The target is a DUF2262 domain-containing protein from Fusobacterium, possibly a single domain of it.

Target sequence: MEKLRVDDFEIEENDWGYYFTSCIDFLGQKSEVLLNYDTEEEVSESELKNILNKSLEKINTILEKAEKNKAQLMELLKGGDYINLATKWVKWEEGGIKDDKEENCYLINGTKVYTPITEEDFEKSMNFTEIATDIYLDGEIELLSVSLTFEPDYFVGHCIECYIEEDGSFSINGLAG

Starting minibinder: MSEIYSVYKDGKLVLETDLKEAADFFAKEVNEKGRDDYLDVFLDLMKFIKEKGIKEPNILLRGNNAPNRPPKR

A model of the two together, with the target as the first chain:
């Protein structure tokens, strides 16, 4: 499986420290990666790369474990009623536009959505858009977050925020936006 | 500096938002009226905000299967 590498990151400075950005194939999709290092100190590029390198070992290990757990995530989404919420929101007048020519059909940004939304429809529509965390000088990290977005956009600009636990299992934080 | 309002039910965080009116609405539904269908309450909240013409808030809605952990700083 592809791994995150120090040399593939872009580094940006901001008022709070440094952002590290890259991309990775995760669960069959291209995901953006955003790592944040908060510091008040000016830090050389070589030292930033060293900090990043320490953190990437742990991050790559967790992502490798998570590659096996998509089915576990789908069970959480189903059990948490997110699939049912997608149908309810698409049917709301501020969600989808009813297509009067077809039974149980709504338009989201011009794309047809048939209700009720199935687990298969939901999984096909789901993108692992961003993987993010905070990294620290000693190589420790916060929990990895993963933002789930949808195409069609069932949740109208909201995402489902997940964490990847240290053992590679997913947990769902909630709906954010 | 935006203030964050939190709604708890039975010691668990169920909603964070930067809009007091949204937090108050949600708290009334889950704590006073006893609703436990949090995603449906959330959709009702969004309808309430739209009907009032209030700016759409930032929201974190914890689902019924969310882990019991504190929000990140």
């Amino acid at each position: 499986m592809e791994k995150l590498r120090v040399d593939d990151f872009e580094i940006e400075e901001n008022d709070w420290g440094y952002y590290f950005t890259s991309c990775i194939d995760f669960l069959g999709q291209k995901s953006e990666v955003l790592l944040n290092y908060d510091t008040e100190e000016e830090v050389s590029e070589s030292e930033l790369k060293n900090i990043l390198n320490k953190s990437l070992e742990k991050i790559n290990t967790i992502l490798e474990k998570a590659e096996k757990n998509k089915a576990q995530l789908m069970e959480l989404l189903k059990g948490g009623d997110y699939i049912n919420l997608a149908t309810k929101w698409v049917k709301w007048e501020e969600g989808g536009i009813k297509d009067d020519k077809e039974e149980n059909c709504y338009l989201i940004n011009g794309t047809k959505v048939y209700t009720p939304i199935t687990e298969e429809d939901f999984e096909k529509s789901m993108n692992f858009t961003e993987i993010a965390t905070d990294i620290y000088l000693d190589g420790e990290i916060e929990l990895l977050s993963v933002s789930l977005t949808f195409e069609p956009d069932y949740f109208v600009g909201h995402c489902i925020e997940c964490y990847i636990e240290e053992d590679g299992s997913f947990s769902i934080n909630g709906l954010a936006g | 500096m935006s203030e964050i309002y939190s709604v708890y039910k039975d010691g668990k965080l169920v909603l964070e938002t930067d809009l007091k009116e949204a937090a108050d609405f949600f708290a009334k539904e889950v704590n006073e009226k006893g609703r436990d269908d949090y995603l449906d309450v959330f959709l009702d909240l969004m309808k309430f905000i739209k009907e009032k013409g209030i700016k759409e808030p930032n929201i974190l809605l914890r689902g019924n299967n969310a882990p019991n952990r504190p929000p990140k700083r």

All structures and binding verdicts here come from computation, and none from experiment.

The first candidate makes two replacements in the binder, L39->Y and L61->A. L39, in helix 2, rests against the target's D81, Y82 and L85, while L61, in strand 3, pairs its backbone with target L175. The candidate is far inferior by the score. Y39 hydrogen-bonds to Y82 but loses D81, and A61 keeps the backbone pairing. The ring may fit poorly, or alanine may leave a gap.

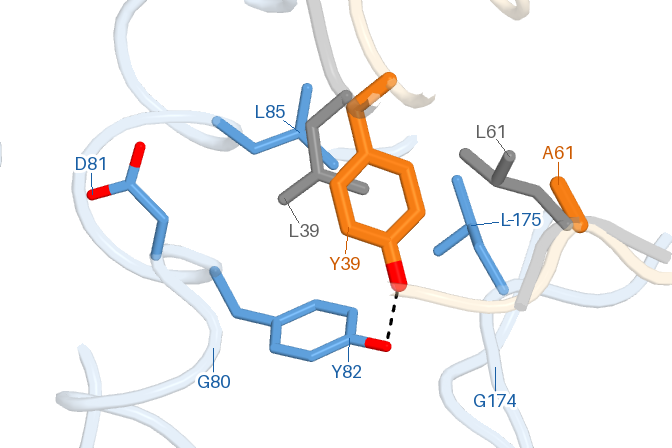
L39->Y and L61->A near target D81, Y82, L85 and L175, with old side chains gray, new ones orange and target residues blue. Here and below, any dashes link polar atoms that lie close in one sampled model; only those that persist from model to model count as bonds in the text.

Next come F42->H and N58->A. Binder F42 lies against target W89 and L175, and N58 only grazes G177. By the score, this is much inferior to the starting design. H42 reaches the same partners, but a polar imidazole probably suits that greasy surface less well. Binder N65 also loses its hydrogen bond to the backbone of target L76.

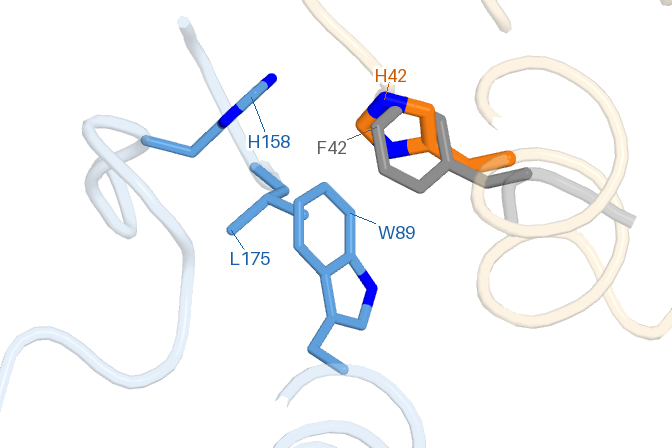
F42->H beside target W89, H158 and L175.

L60->K and N65->V alter the leucine covering target N173 and G174 and the asparagine that bonds to L76. The score rates the pair far inferior. The complex cannot be modelled reliably, so there are no new contacts to read, though valine certainly lacks the amide for that hydrogen bond.

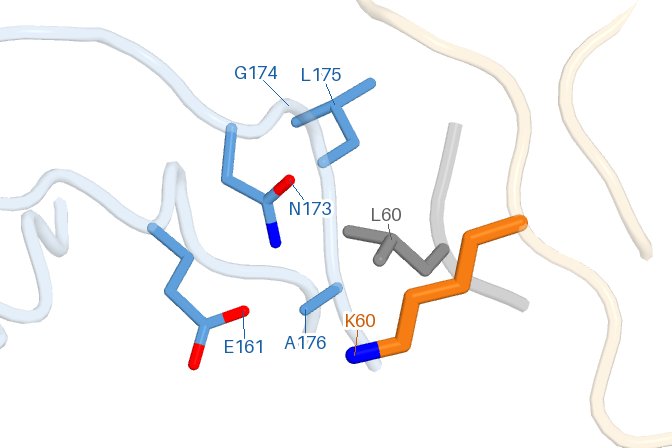
L60->K with target E161 and N173 through A176.

With L39->N and F42->T, the candidate changes the helix residues facing target D81, Y82 and L85 and target W89 and L175, respectively. It proves inferior by the score. N39 still touches Y82 and L85, but T42 makes no lasting contact, and N65 again loses L76. Small polar side chains likely bury too little of this hydrophobic patch.

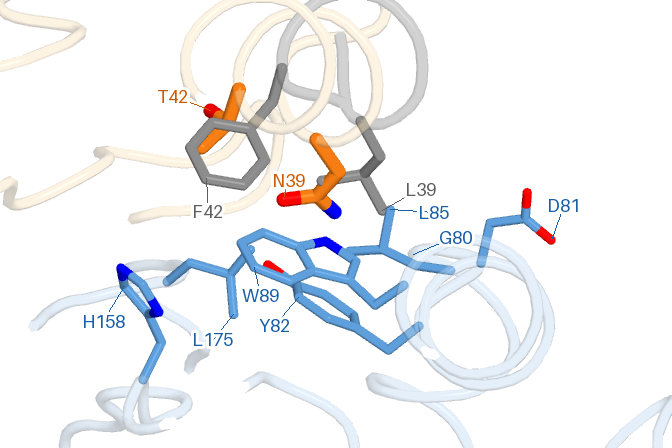
L39->N and F42->T among target Y82, L85, W89 and L175.

In the loop after strand 3, A66->M and P67->G replace an alanine that brushes target I172 and N173 and a proline resting on S171. The result is inferior by the score. M66 makes only glancing contact, G67 makes none that persists, and the N65 bond goes. Trading proline for glycine may loosen the loop.

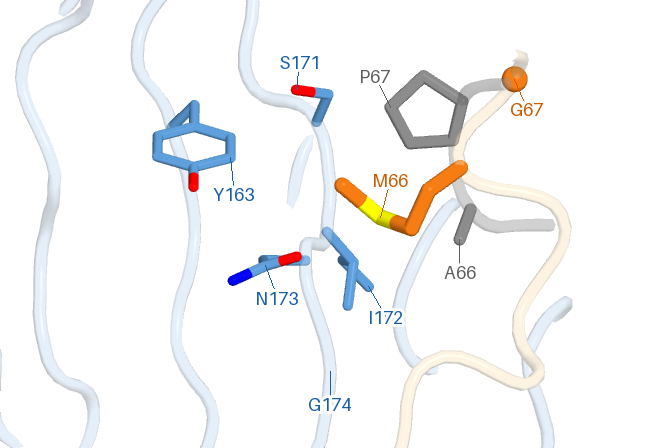
A66->M and P67->G near target S171, I172 and N173.

The next candidate combines I59->L, L61->Y and R69->H. Binder I59 and L61 pair through their backbones with target G177 and L175, while R69 touches L143 and forms a salt bridge with E165. This one is superior by the score and becomes the working design. Both backbone pairings survive, Y61 adds side-chain contact with L175, and H69 lies against L143 and Y163 while hydrogen-bonding to E165. Either new ring could be improving the packing.

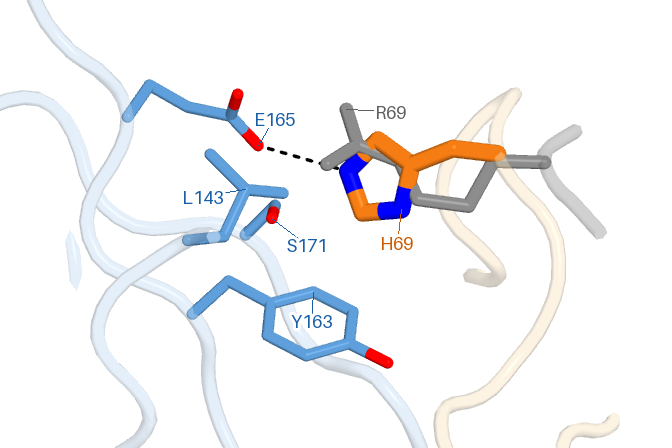
R69->H with target L143, Y163 and E165.

L59->I and H69->R restore the original residues at the G177 pairing and the L143, Y163 and E165 site, leaving Y61 in place. The candidate is far inferior to the working design by the score. R69 regains its salt bridge but loses Y163, and binder R62 loses a hydrogen bond to target N173. Y61 alone therefore seems unable to explain the earlier gain.

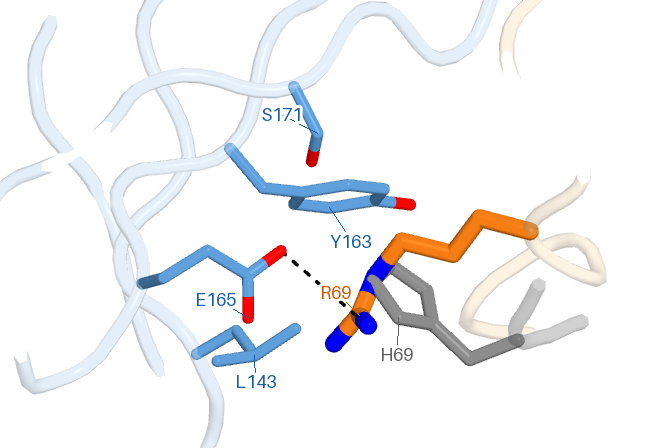
H69->R with target L143, Y163 and E165.

L60->R, R62->Y and P67->H all lie along one target strand, where L60 covers N173 and G174, R62 hydrogen-bonds to N173, and P67 now touches I172 and N173. By the score, the combination is inferior. R60 gains a salt bridge to target E161 and a bond to the N173 backbone, but Y62 only leans on the strand and H67 merely skims L76. The new bonds apparently do not repay what is lost.

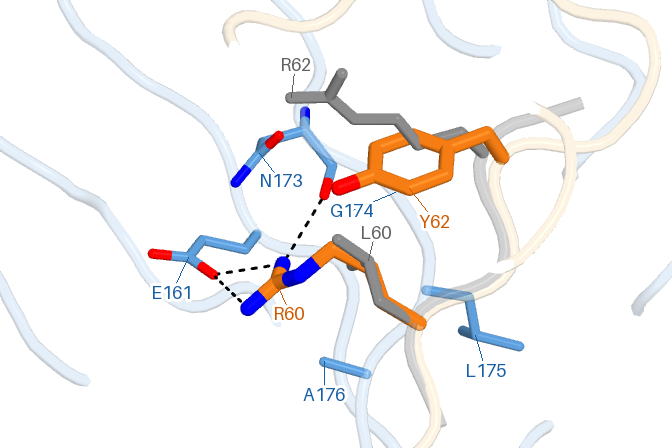
L60->R and R62->Y beside target E161, N173 and G174.

Back on helix 2 come L39->K and K50->V. Here L39 nestles among target D81, N84, L85 and K88, and K50 forms a salt bridge with E94. The score finds this much inferior, and no trustworthy binding arrangement emerges. Plausibly, lysine is unwelcome beside L85 and the positive K88, and valine cannot pair with E94.

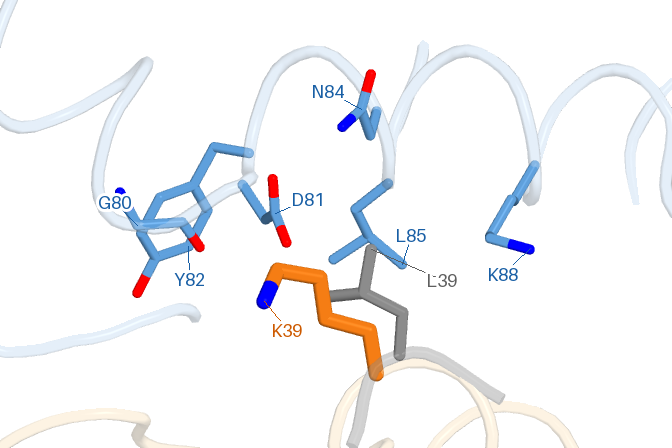
L39->K, overlaid on the earlier design's pose, near target D81, L85 and K88.

E56->K changes a binder loop residue with no regular partner, and Y61->A removes the ring lying on target L175. Superior by the score, this becomes the working design. K56 stays free and A61 keeps the backbone pairing, while binder L39 regains target Y82 and F42 reaches H158. A smaller residue may let the helix settle differently, although the charge reversal could contribute. Alanine is evidently tolerated here, which casts suspicion on Y39 in the first candidate.

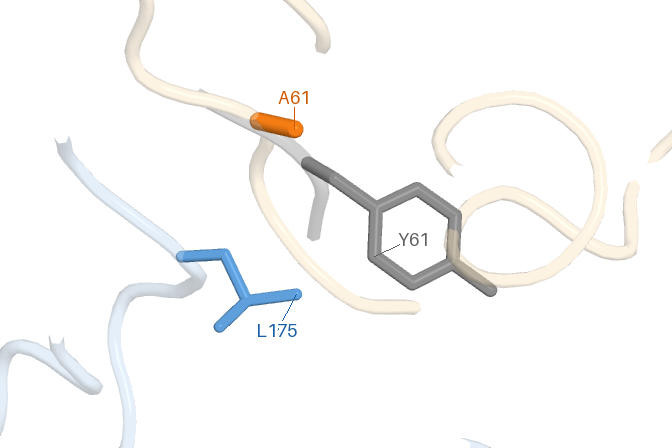
Y61->A next to target L175.

Another candidate carries K47->V, L60->N and H69->M. Binder K47 lies on target W92, L60 now touches A176, and H69 contacts L143 and bonds to E165. It comes out far inferior by the score, with no dependable model of the complex. Each replacement alters a contact, so the cause cannot be singled out.

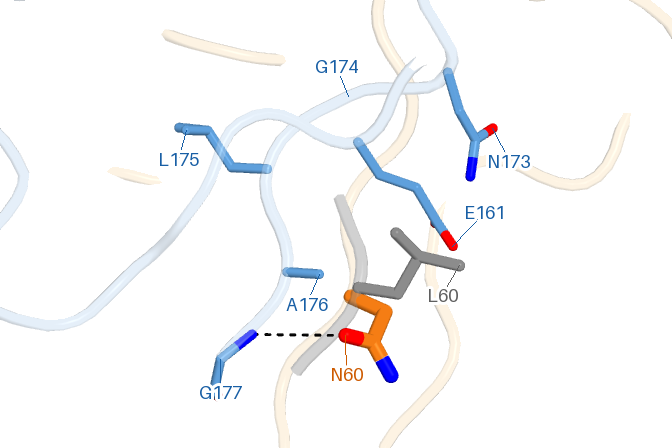
L60->N with target E161 and N173 through G177.

D37->N and L59->I change a loop aspartate without a stable partner and the residue paired with target G177. The candidate is superior by the score, and both replacements enter the working design. N37 hydrogen-bonds to target D81 and I59 keeps the pairing, though H69 loses its bond to E165. Swapping an acid for an amide near D81 likely turns repulsion into attraction. With isoleucine acceptable at 59, the earlier double reversion probably suffered from R69.

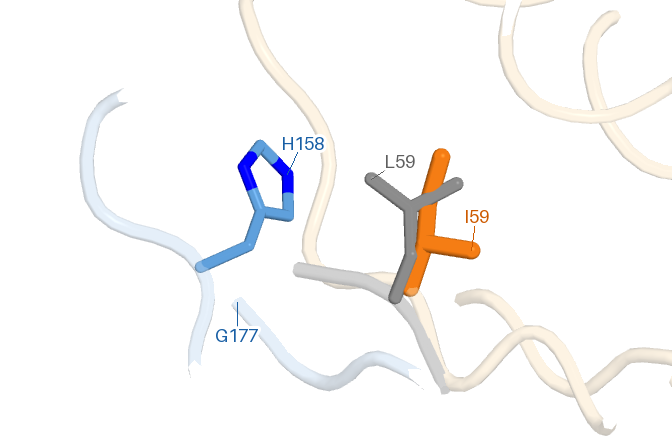
L59->I near target H158 and G177.

Then come L43->E, K47->R and L60->A. Binder L43 sits among target L85, K88, W89 and W92, K47 lies on W92, and L60 lightly touches E161 and the strand around G174. The score places this far inferior, and the binder's position is left uncertain. Burying a carboxylate among tryptophans is the likeliest problem, though it is not tested alone.

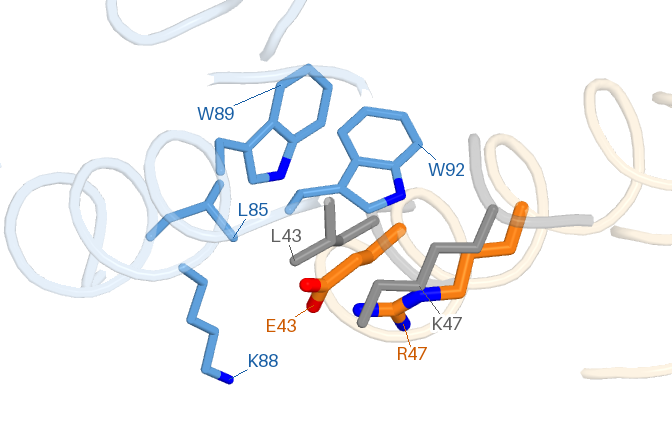
L43->E and K47->R facing target L85, K88, W89 and W92.

A66->V and R73->L replace an alanine set against target N173 and the binder's terminal arginine, which has no fixed partner. This pair is inferior by the score. Neither new residue holds a contact, and the binder loses the N65 bond to L76 and the F42 contact with H158. Branched valine may disturb the loop.

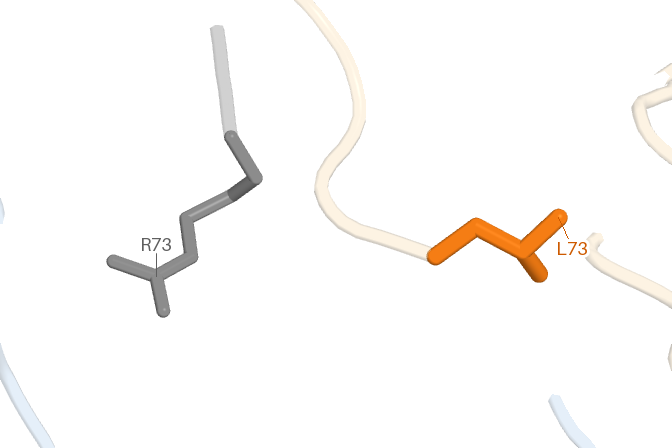
R73->L, with the old binder overlaid on the new pose and no target residue near enough to draw.

K56->E and N58->S alter a free lysine and an asparagine that just reaches target G177. The result is level by the score, so the working design stands. E56 hydrogen-bonds to target H158 while binder F42 loses that residue, and S58 still only brushes G177. The changes may offset each other, and lysine at 56 seems dispensable.

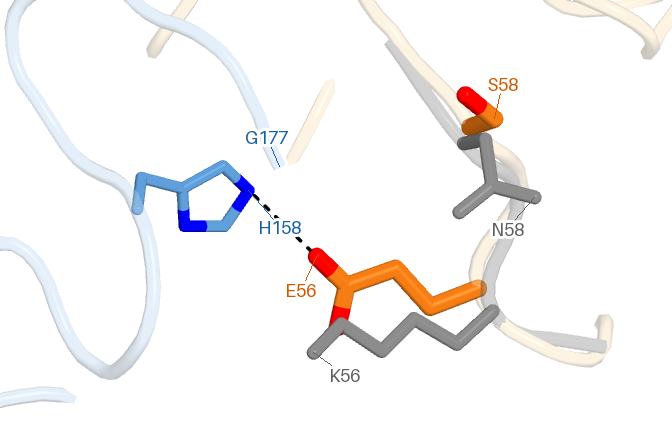
K56->E and N58->S near target H158 and G177.

L43->M, K47->L and N58->R change the leucine among target L85, K88, W89 and W92, the lysine on W92, and the asparagine at the edge of G177. By the score, the candidate is far inferior. M43 loses L85, L47 keeps W92, and R58 adds little, while binder N37 and L39 both lose D81. A subtly reseated helix could be responsible, but the contacts only partly explain so large a drop.

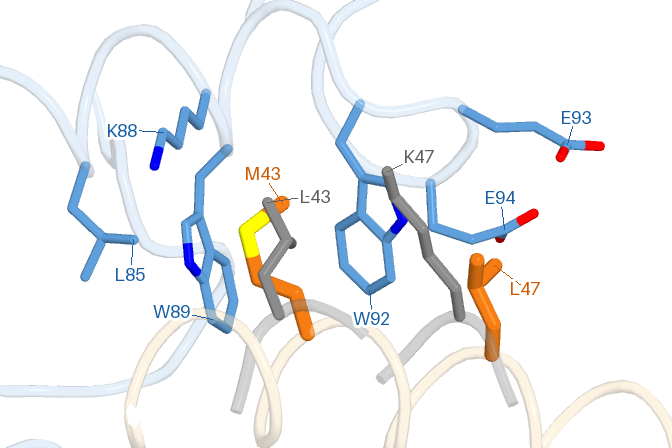
L43->M and K47->L with target L85, K88, W89 and W92.

The best design overall is thus the working design, which differs from the start by D37->N, E56->K, L61->A and R69->H. It is far superior to the start by the score, and its interface is predicted with confidence.

Final minibinder: MSEIYSVYKDGKLVLETDLKEAADFFAKEVNEKGRDNYLDVFLDLMKFIKEKGIKKPNILARGNNAPNHPPKR

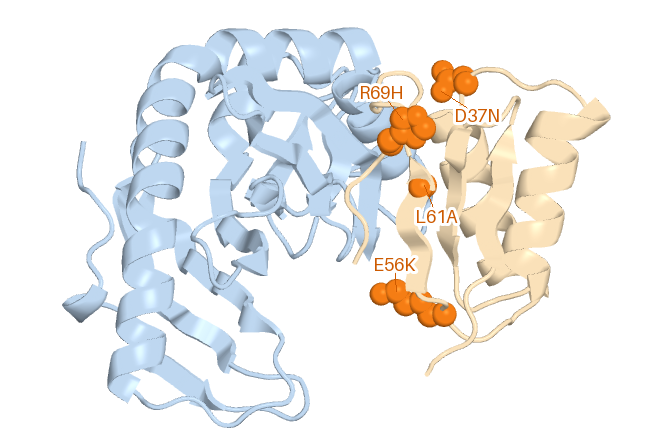
The final complex, with the target pale blue, the binder pale orange and side chains that differ from the start as orange spheres.

The predictions favor a binder that lays a hydrophobic helix face across the target's Y82, L85, W89, W92 and L175. That means leucine at binder positions 39 and 43, phenylalanine at 42 and methionine at 46. Around this core they favor a neutral amide at 37 for target D81, lysine at 47 along W92, and salt bridges from binder D40 and K50 to target K88 and E94.

The other anchor is backbone pairing of binder 59, 61 and 63 with target G177, L175 and N173. Isoleucine or leucine serves at 59, and alanine suffices at 61. The favored designs also keep L60, R62 bonded to target N173, N65 bonded to L76, and a compact A66 and P67. Histidine appears preferable to arginine at 69, although it is not among the final model's firm contacts.

Since replacements always come in groups, these preferences remain inferences. The predictions argue against polar or charged residues in the helix's hydrophobic core, against replacing L60, and against loop changes that dislodge N65. An extra salt bridge is not expected to strengthen binding if it costs the surrounding fit.